Edits to a nanobody designed against SlyD

The target is the FKBP-type peptidyl-prolyl cis-trans isomerase SlyD from Prevotellaceae: MDKNTHKLIVVSYELYSVENGEEIFVEKTDEQKPLQFYTGCDMALPAFEKAVKELNTDSEFDFNLSPEEAYGEFNPESVLDLDKTIFSHQGVFDEANVFVDAMLPLQNEKGDRFIGRVLEISDDKVKIDLNHPMAGKTLHFKGRIMENREATEEEVNDFLESMRSHHCGGGCHGGCGGGDSQGNCGCGNNDEGCGCGSGCHS

The starting binder is a nanobody of 113 residues: EVQLVESGGGVVQPGGSLRLSCVASRIILGLNSMAWYRQTPGNQRDWLATITFRDIIEYADSVKGRFTVSRDNAKNTVYLQMNSLRPEDTALYYCRDEWWQYWGQGTLVTVSS

Predicted complex (target, then binder):
């Protein structure tokens, strides 16, 4: 367990992308469910965490993140021209679901699934953009720190343990129930080595 | 780089329930579409469910009615509630970011009597 100091950050924000000199609304936090995260736990975008982690409770913020700090650069190679027949049933194009700006679930021959945005529809092709919607965009965050406090060791430990999928709910406890006495299950030894490690590879 | 960590797997009896969690790192989950998959030894990963950034949800027929996907954007976490579990649901379960094409490490679910 890492004993480094961590903060609980609770923020509300509005997010805009900056495109061709214009700001376009992207999203805002739900007032009843603000974004929250622990610093130093690799939860939020790193540049976002850096921008807010030293701001006091009730402070307002207003900053930009470059594409490099956010979702990366736009990749032209992730724009595909797909045959229109892929979106047709018995030769009839699926106009109801395939239109400019539609967000489509797609699947390749190997079964990999993707999300694409329809950019353009021509006589025989559908141009699909597989980039993240924010790729290549500067992100403008405006918001307020609702809470910035030192996180308790328990809070951080509970979070870190939830990330490790090894906790079997005290697998020793089942053995303790069958064995009796407080010293006979590994729980009494203050070790959790009864195979309650990871059943998965996280 | 996006990192995904699944948890909540374990051993459960047939008819039981488990809730899996997937914590996403280095993203704003509200801007992403996330999916759950599972894999048995010697087979390809099977898609189970997707929840898009606008909360549009799709399920594979094999799990519809038994599994429920949800998310908590405030905690960057996606959930898979699995009910009425059967031995054939025994598998390694993965979450996946549909935009960045990253996979988690998986969490094991074993359904046995």

Residues are numbered sequentially along each chain, not by an antibody scheme. All structures and binding effects described here are computed, and none is measured.

The site includes a hydrophobic pocket around target Tyr13, Leu45, Phe48, Tyr71 and Phe141, with Asp42 and Met43 alongside. The binder's CDR1 loop occupies this region. CDR3 covers a neighbouring patch around target Ile115, His132 and Pro133, and CDR2 lies near target Met103 and Arg113. Each candidate is made from, and compared with, the best design so far, called the reference.

The first candidate changes Ile27 to Trp and Ser33 to Trp in CDR1. Ile27 rests against target Tyr71, while Ser33 only grazes target Ile115. Predicted binding goes down, and the starting design remains the reference. The candidate cannot be placed reliably on the target. Indole rings may be too bulky here, but the effects of the two edits cannot be separated.

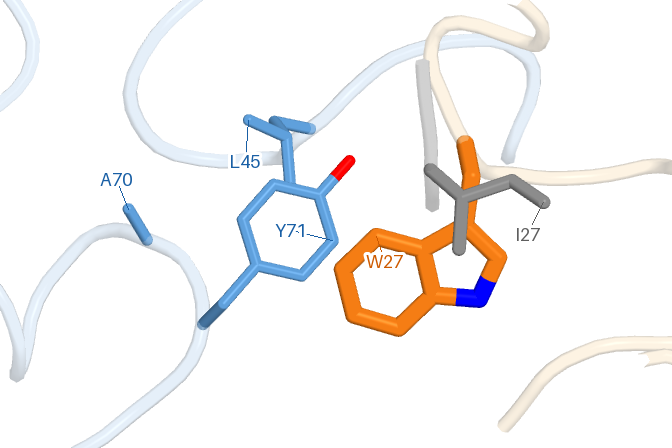
Ile27 to Trp beside target Leu45, Ala70 and Tyr71, with the old side chain in gray, the new one in orange and target residues in blue. The close-ups each come from a single predicted structure, whose polar contacts are dashed; the text counts only contacts that most of the models share.

The next candidate changes Arg26 to Ser and Ser33 to Val. Arg26 lies against target Asp42 and Pro46 and forms a backbone hydrogen bond with Met43, and Ser33 sits at the edge of target Ile115. The pair weakens predicted affinity and is dropped. No dependable pose emerges. A short serine probably cannot cover the surface that arginine does, although the valine may also contribute.

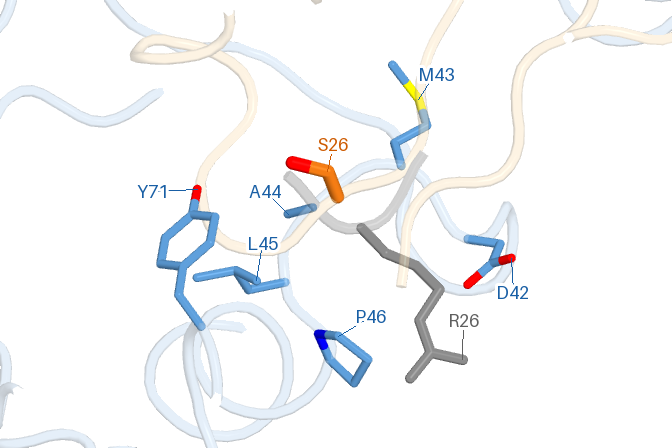
Arg26 to Ser, laid onto the reference pose, with target Asp42 through Pro46 and Tyr71.

Leu31 to Val alters a CDR1 residue that contacts target Leu15, Glu27 and Tyr71. One would expect this candidate to bind more tightly than the reference, and it becomes the new reference. In a shifted pose, Val31 leaves target Leu15 and Glu27 and sits against Tyr71, His132 and Met134, keeping the backbone hydrogen bond to His132. The shorter side chain plausibly lets the loop settle toward that histidine.

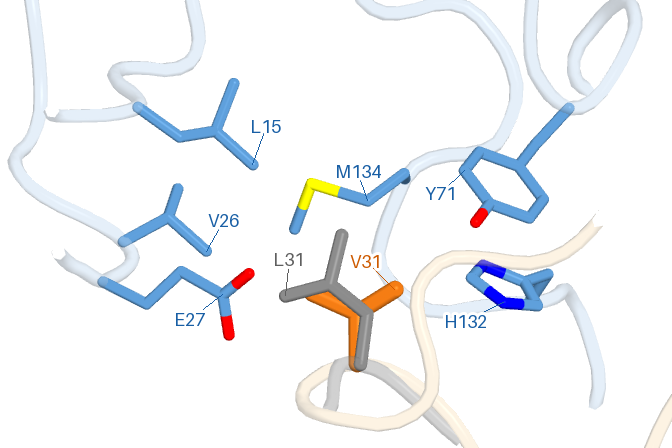
Leu31 to Val among target Leu15, Glu27, Tyr71, His132 and Met134.

Asn32 to Tyr in CDR1 is then paired with Glu58 to Tyr in CDR2. Asn32 hydrogen bonds to target His132, and Glu58 forms a salt bridge with target Arg113. Once these edits are made, the binder is predicted to grip the target far more loosely, so neither is kept. Its placement is uncertain. The likely cost is exchanging polar partners of the target for large rings, at either position or both.

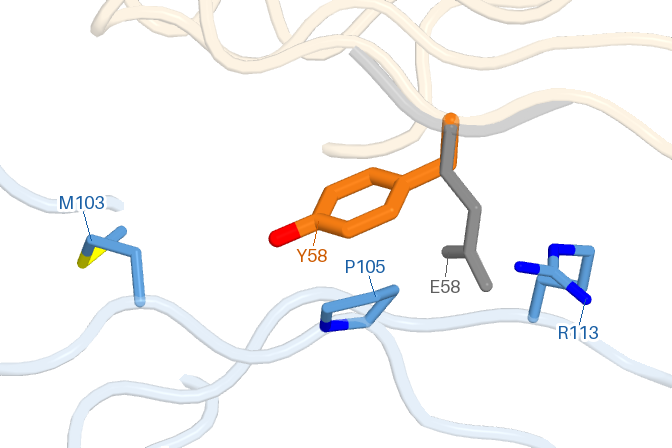
Glu58 to Tyr, superimposed on the reference pose, near target Met103, Pro105 and Arg113.

Another candidate changes Asn32 to Asp and Trp99 to Phe. Asn32 bonds to target His132, while Trp99 in CDR3 spreads over target Met103, Ile115, Asn131, His132 and Pro133. Computed binding goes up, and both edits are carried forward. The pose moves, leaving Asp32 in light contact with target His132 and Phe99 on target Ile115, His132 and Pro133. A smaller aromatic ring appears sufficient for this patch, but the reduced contacts do not explain the gain.

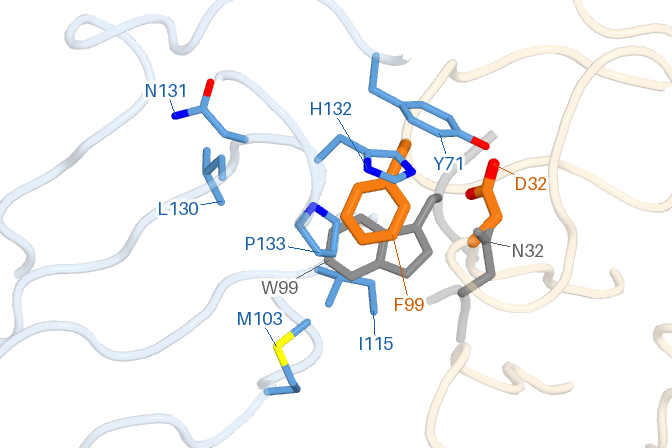
Trp99 to Phe and Asn32 to Asp, with target Met103, Ile115, Asn131, His132 and Pro133.

Ile28 to Tyr comes next, together with Glu58 to Tyr. Ile28 touches target Leu45 and Phe141 in the pocket, and its backbone hydrogen bonds to Tyr71. Glu58 meets target Pro105 and pairs with Arg113. The edits greatly weaken predicted affinity and are discarded. There is no trustworthy pose to inspect. Tyr58 has now appeared in two large losses, which makes it suspect, though burying the hydroxyl of Tyr28 could also be costly.

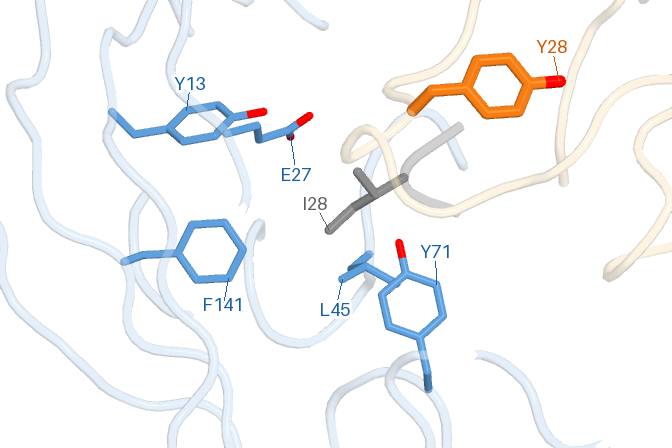
Ile28 to Tyr with target Tyr13, Glu27, Leu45, Tyr71 and Phe141.

The following candidate changes Arg26 to Ile and Ile27 to Met. In the current reference, Arg26 has a salt bridge to target Asp42 as well as its earlier contacts, and Ile27 brushes target Met43, Leu45 and Tyr71. This candidate is expected to bind more weakly, and the reference stands. Its new contacts cannot be assigned. Both candidates that remove Arg26 fare worse, consistent with a need for positive charge near target Asp42, but each carries a second edit.

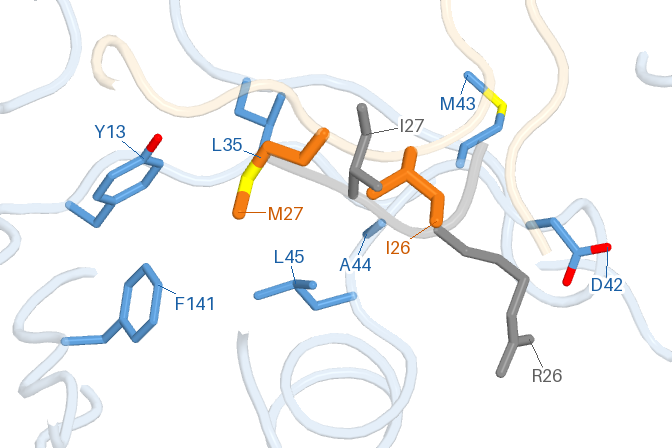
Arg26 to Ile and Ile27 to Met near target Tyr13, Leu35, Asp42, Met43 and Leu45.

Ile28 to His is combined with Glu58 to Asp, replacing the residue on target Leu45 and Phe141 and the salt bridge partner of target Arg113. With these edits, the modelled binder grips more tightly, and both enter the reference. In the adjusted pose, His28 contacts target Ala44, Leu45, Phe48 and Phe141. It hydrogen bonds to target Tyr13 and the Leu45 backbone, and retains the backbone bond to Tyr71. Asp58 scarcely reaches target Arg113. Elsewhere, binder Ile27 and Gln101 regain contact with target Tyr71 and Phe114, respectively. Fuller use of the pocket may outweigh the lost salt bridge, although neither edit is tested alone.

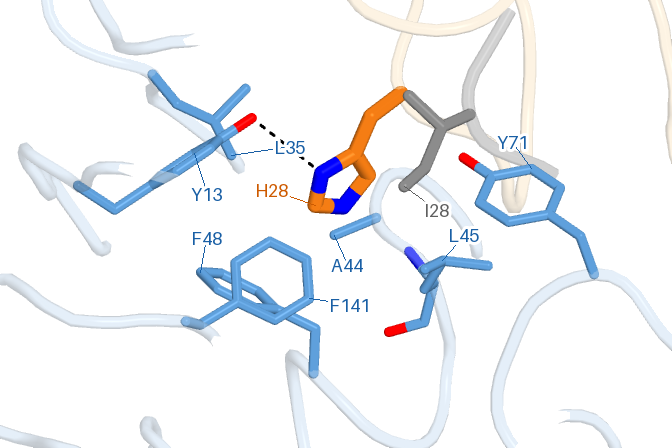
Ile28 to His among target Tyr13, Ala44, Leu45, Phe48, Tyr71 and Phe141.

The next edits are His28 to Leu and Trp100 to Phe. His28 makes the pocket contacts just described, and Trp100 in CDR3 lies against target Tyr71 and His132. Predicted binding rises, and this candidate becomes the reference. The binder repositions, with Leu28 keeping only target Phe141 and the backbone bond to Tyr71, while Phe100 has the same partners as the tryptophan. The contacts give no clear explanation. A nonpolar residue may be easier to bury at 28, or a smaller ring may fit better at 100.

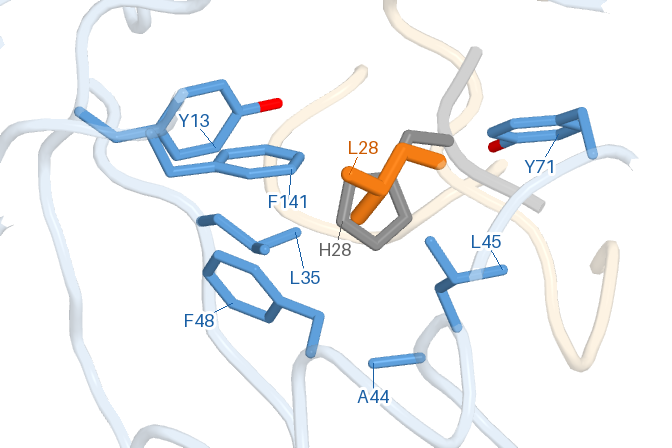
His28 to Leu with target Tyr13, Leu45, Phe48, Tyr71 and Phe141.

Arg54 to Asn is a single edit in CDR2. In the reference, Arg54 forms a salt bridge with target Asp101, hydrogen bonds to that residue's backbone and leans on target Met103. The edit lowers computed affinity and is not retained. The pose changes, and Asn54 finds no lasting partner. It is probably too short to reach target Asp101, and it lacks the complementary charge.

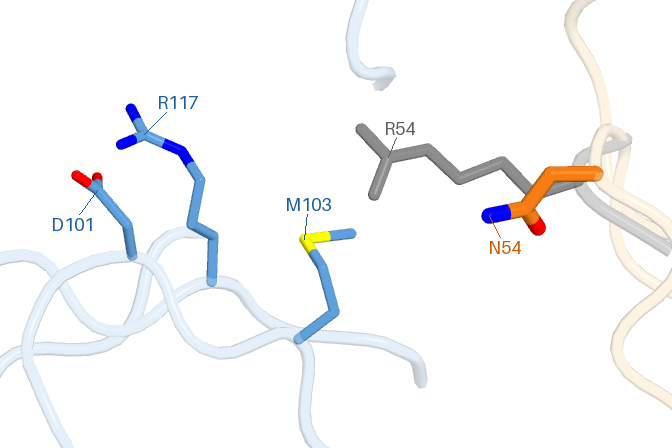
Arg54 to Asn near target Asp101, Met103 and Arg117.

Gly30 to His adds a side chain where CDR1 only skims target Glu27. One would expect much weaker binding from this candidate, so Gly30 stays. His30 lies against target Glu27 and hydrogen bonds to it, but the binder shifts and its framework Asp72 loses a salt bridge to target Lys33. Glycine may allow a loop shape or close approach that histidine prevents, at a cost greater than the new bond repays.

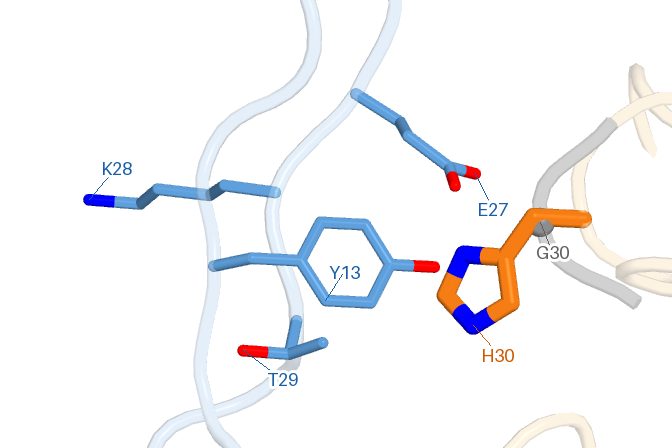
Gly30 to His beside target Tyr13, Glu27, Lys28 and Thr29.

Phe99 to Lys replaces the ring that now covers target Met103, Ile115, His132 and Pro133. After this edit, the predicted grip is far looser, and the reference is unchanged. No convincing bound arrangement is found. A flexible, charged side chain is presumably a poor substitute for an aromatic ring on this largely nonpolar patch.

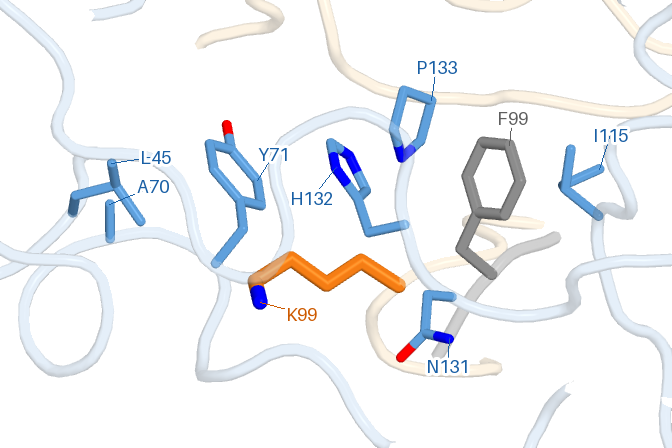
Phe99 to Lys with target Tyr71, Ile115, Asn131, His132 and Pro133.

Leu28 to Phe is paired with Phe100 to Leu. The Leu28 side chain touches target Phe141, and Phe100 touches target Tyr71 and His132. Modelled binding goes up, and both edits are kept. Phe28 contacts target Tyr13, Leu35, Leu45, Phe48, Tyr71 and Phe141, with its backbone bond intact. Leu100 keeps the partners of the ring it replaces, and the altered pose brings binder Ser25 against target Met43. Filling an aromatic-lined pocket with a nonpolar ring is a likely benefit, though the edit at 100 may share the credit.

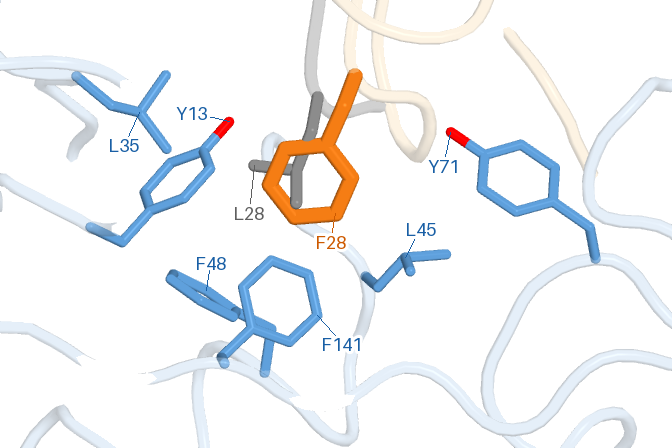
Leu28 to Phe among target Tyr13, Leu35, Leu45, Phe48, Tyr71 and Phe141.

Phe28 to His then changes that pocket residue alone. The edit weakens predicted affinity, and Phe28 is retained. His28 hydrogen bonds to target Tyr13 and Glu27 and still meets Leu45 and Phe141, but no longer reaches Leu35 or Phe48. As the pose moves, binder Ser25 trades target Met43 for Asp42, binder Arg26 gains a backbone bond to target Asp42, and binder Arg54 leaves target Met103. The added hydrogen bonds apparently do not make up for the lost nonpolar packing.

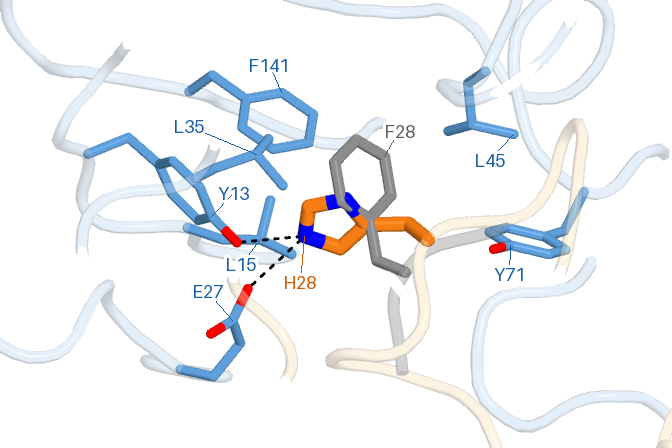
Phe28 to His with target Tyr13, Glu27, Leu35, Leu45, Tyr71 and Phe141.

Phe28 to His is also combined with Arg54 to Tyr, altering both the pocket residue and the partner of target Asp101 and Met103. This candidate is expected to bind far more weakly than the reference and is set aside. In the shifted pose, His28 contacts target Leu45 and Phe48 and keeps the backbone bond to Tyr71, while Tyr54 makes no stable contact. Binder Ser25 and Arg26 rearrange as in the preceding candidate. The loss is larger than with His28 alone, which suggests a further cost from replacing Arg54 and agrees with the Asn54 result.

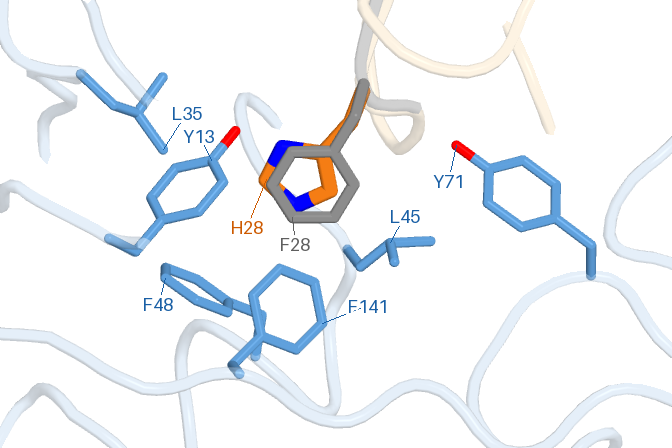
Phe28 to His in the paired candidate, with target Tyr13, Leu35, Leu45, Phe48, Tyr71 and Phe141.

The best design overall carries Ile28 to Phe, Leu31 to Val, Asn32 to Asp, Glu58 to Asp, Trp99 to Phe and Trp100 to Leu. It is predicted to bind far better than the starting design, and its interface is modelled with confidence.

Its sequence is: EVQLVESGGGVVQPGGSLRLSCVASRIFLGVDSMAWYRQTPGNQRDWLATITFRDIIDYADSVKGRFTVSRDNAKNTVYLQMNSLRPEDTALYYCRDEFLQYWGQGTLVTVSS

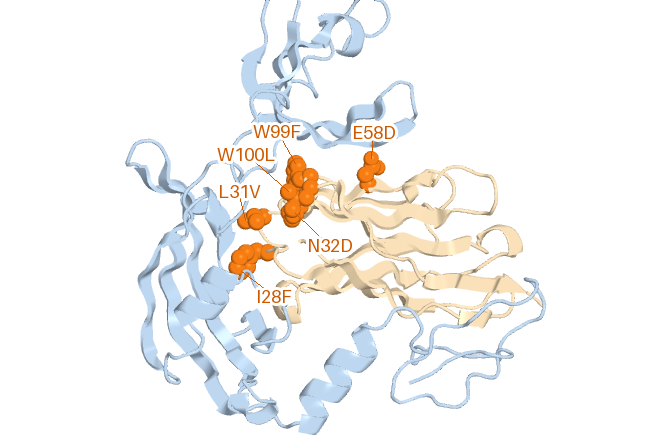
The whole final complex, with the target in pale blue, the binder in pale orange and the side chains that differ from the start as orange spheres.

The predictions favor a binder that fills the target's hydrophobic pocket from position 28, where Phe is preferred to His in a direct comparison. Nearby, they favor Gly over His at 30 and a compact Val at 31, against target Tyr71, His132 and Met134. In CDR3, they favor an aromatic Phe at 99 over target Ile115 and Pro133, while Leu suffices at 100. Around this core, they favor Arg54 opposite target Asp101 and, less certainly, Arg26 opposite target Asp42. Binder Asp32, Asp58 and Leu100 are compatible with the site, but their individual benefits are untested.

The predictions argue against Lys at 99 and against giving up either arginine. On the weaker evidence of paired edits, they also discourage Trp at 27 and 33 and Tyr at 28, 32 and 58. Extra hydrogen bonds are not favored when they come at the expense of pocket packing or the fit of CDR1.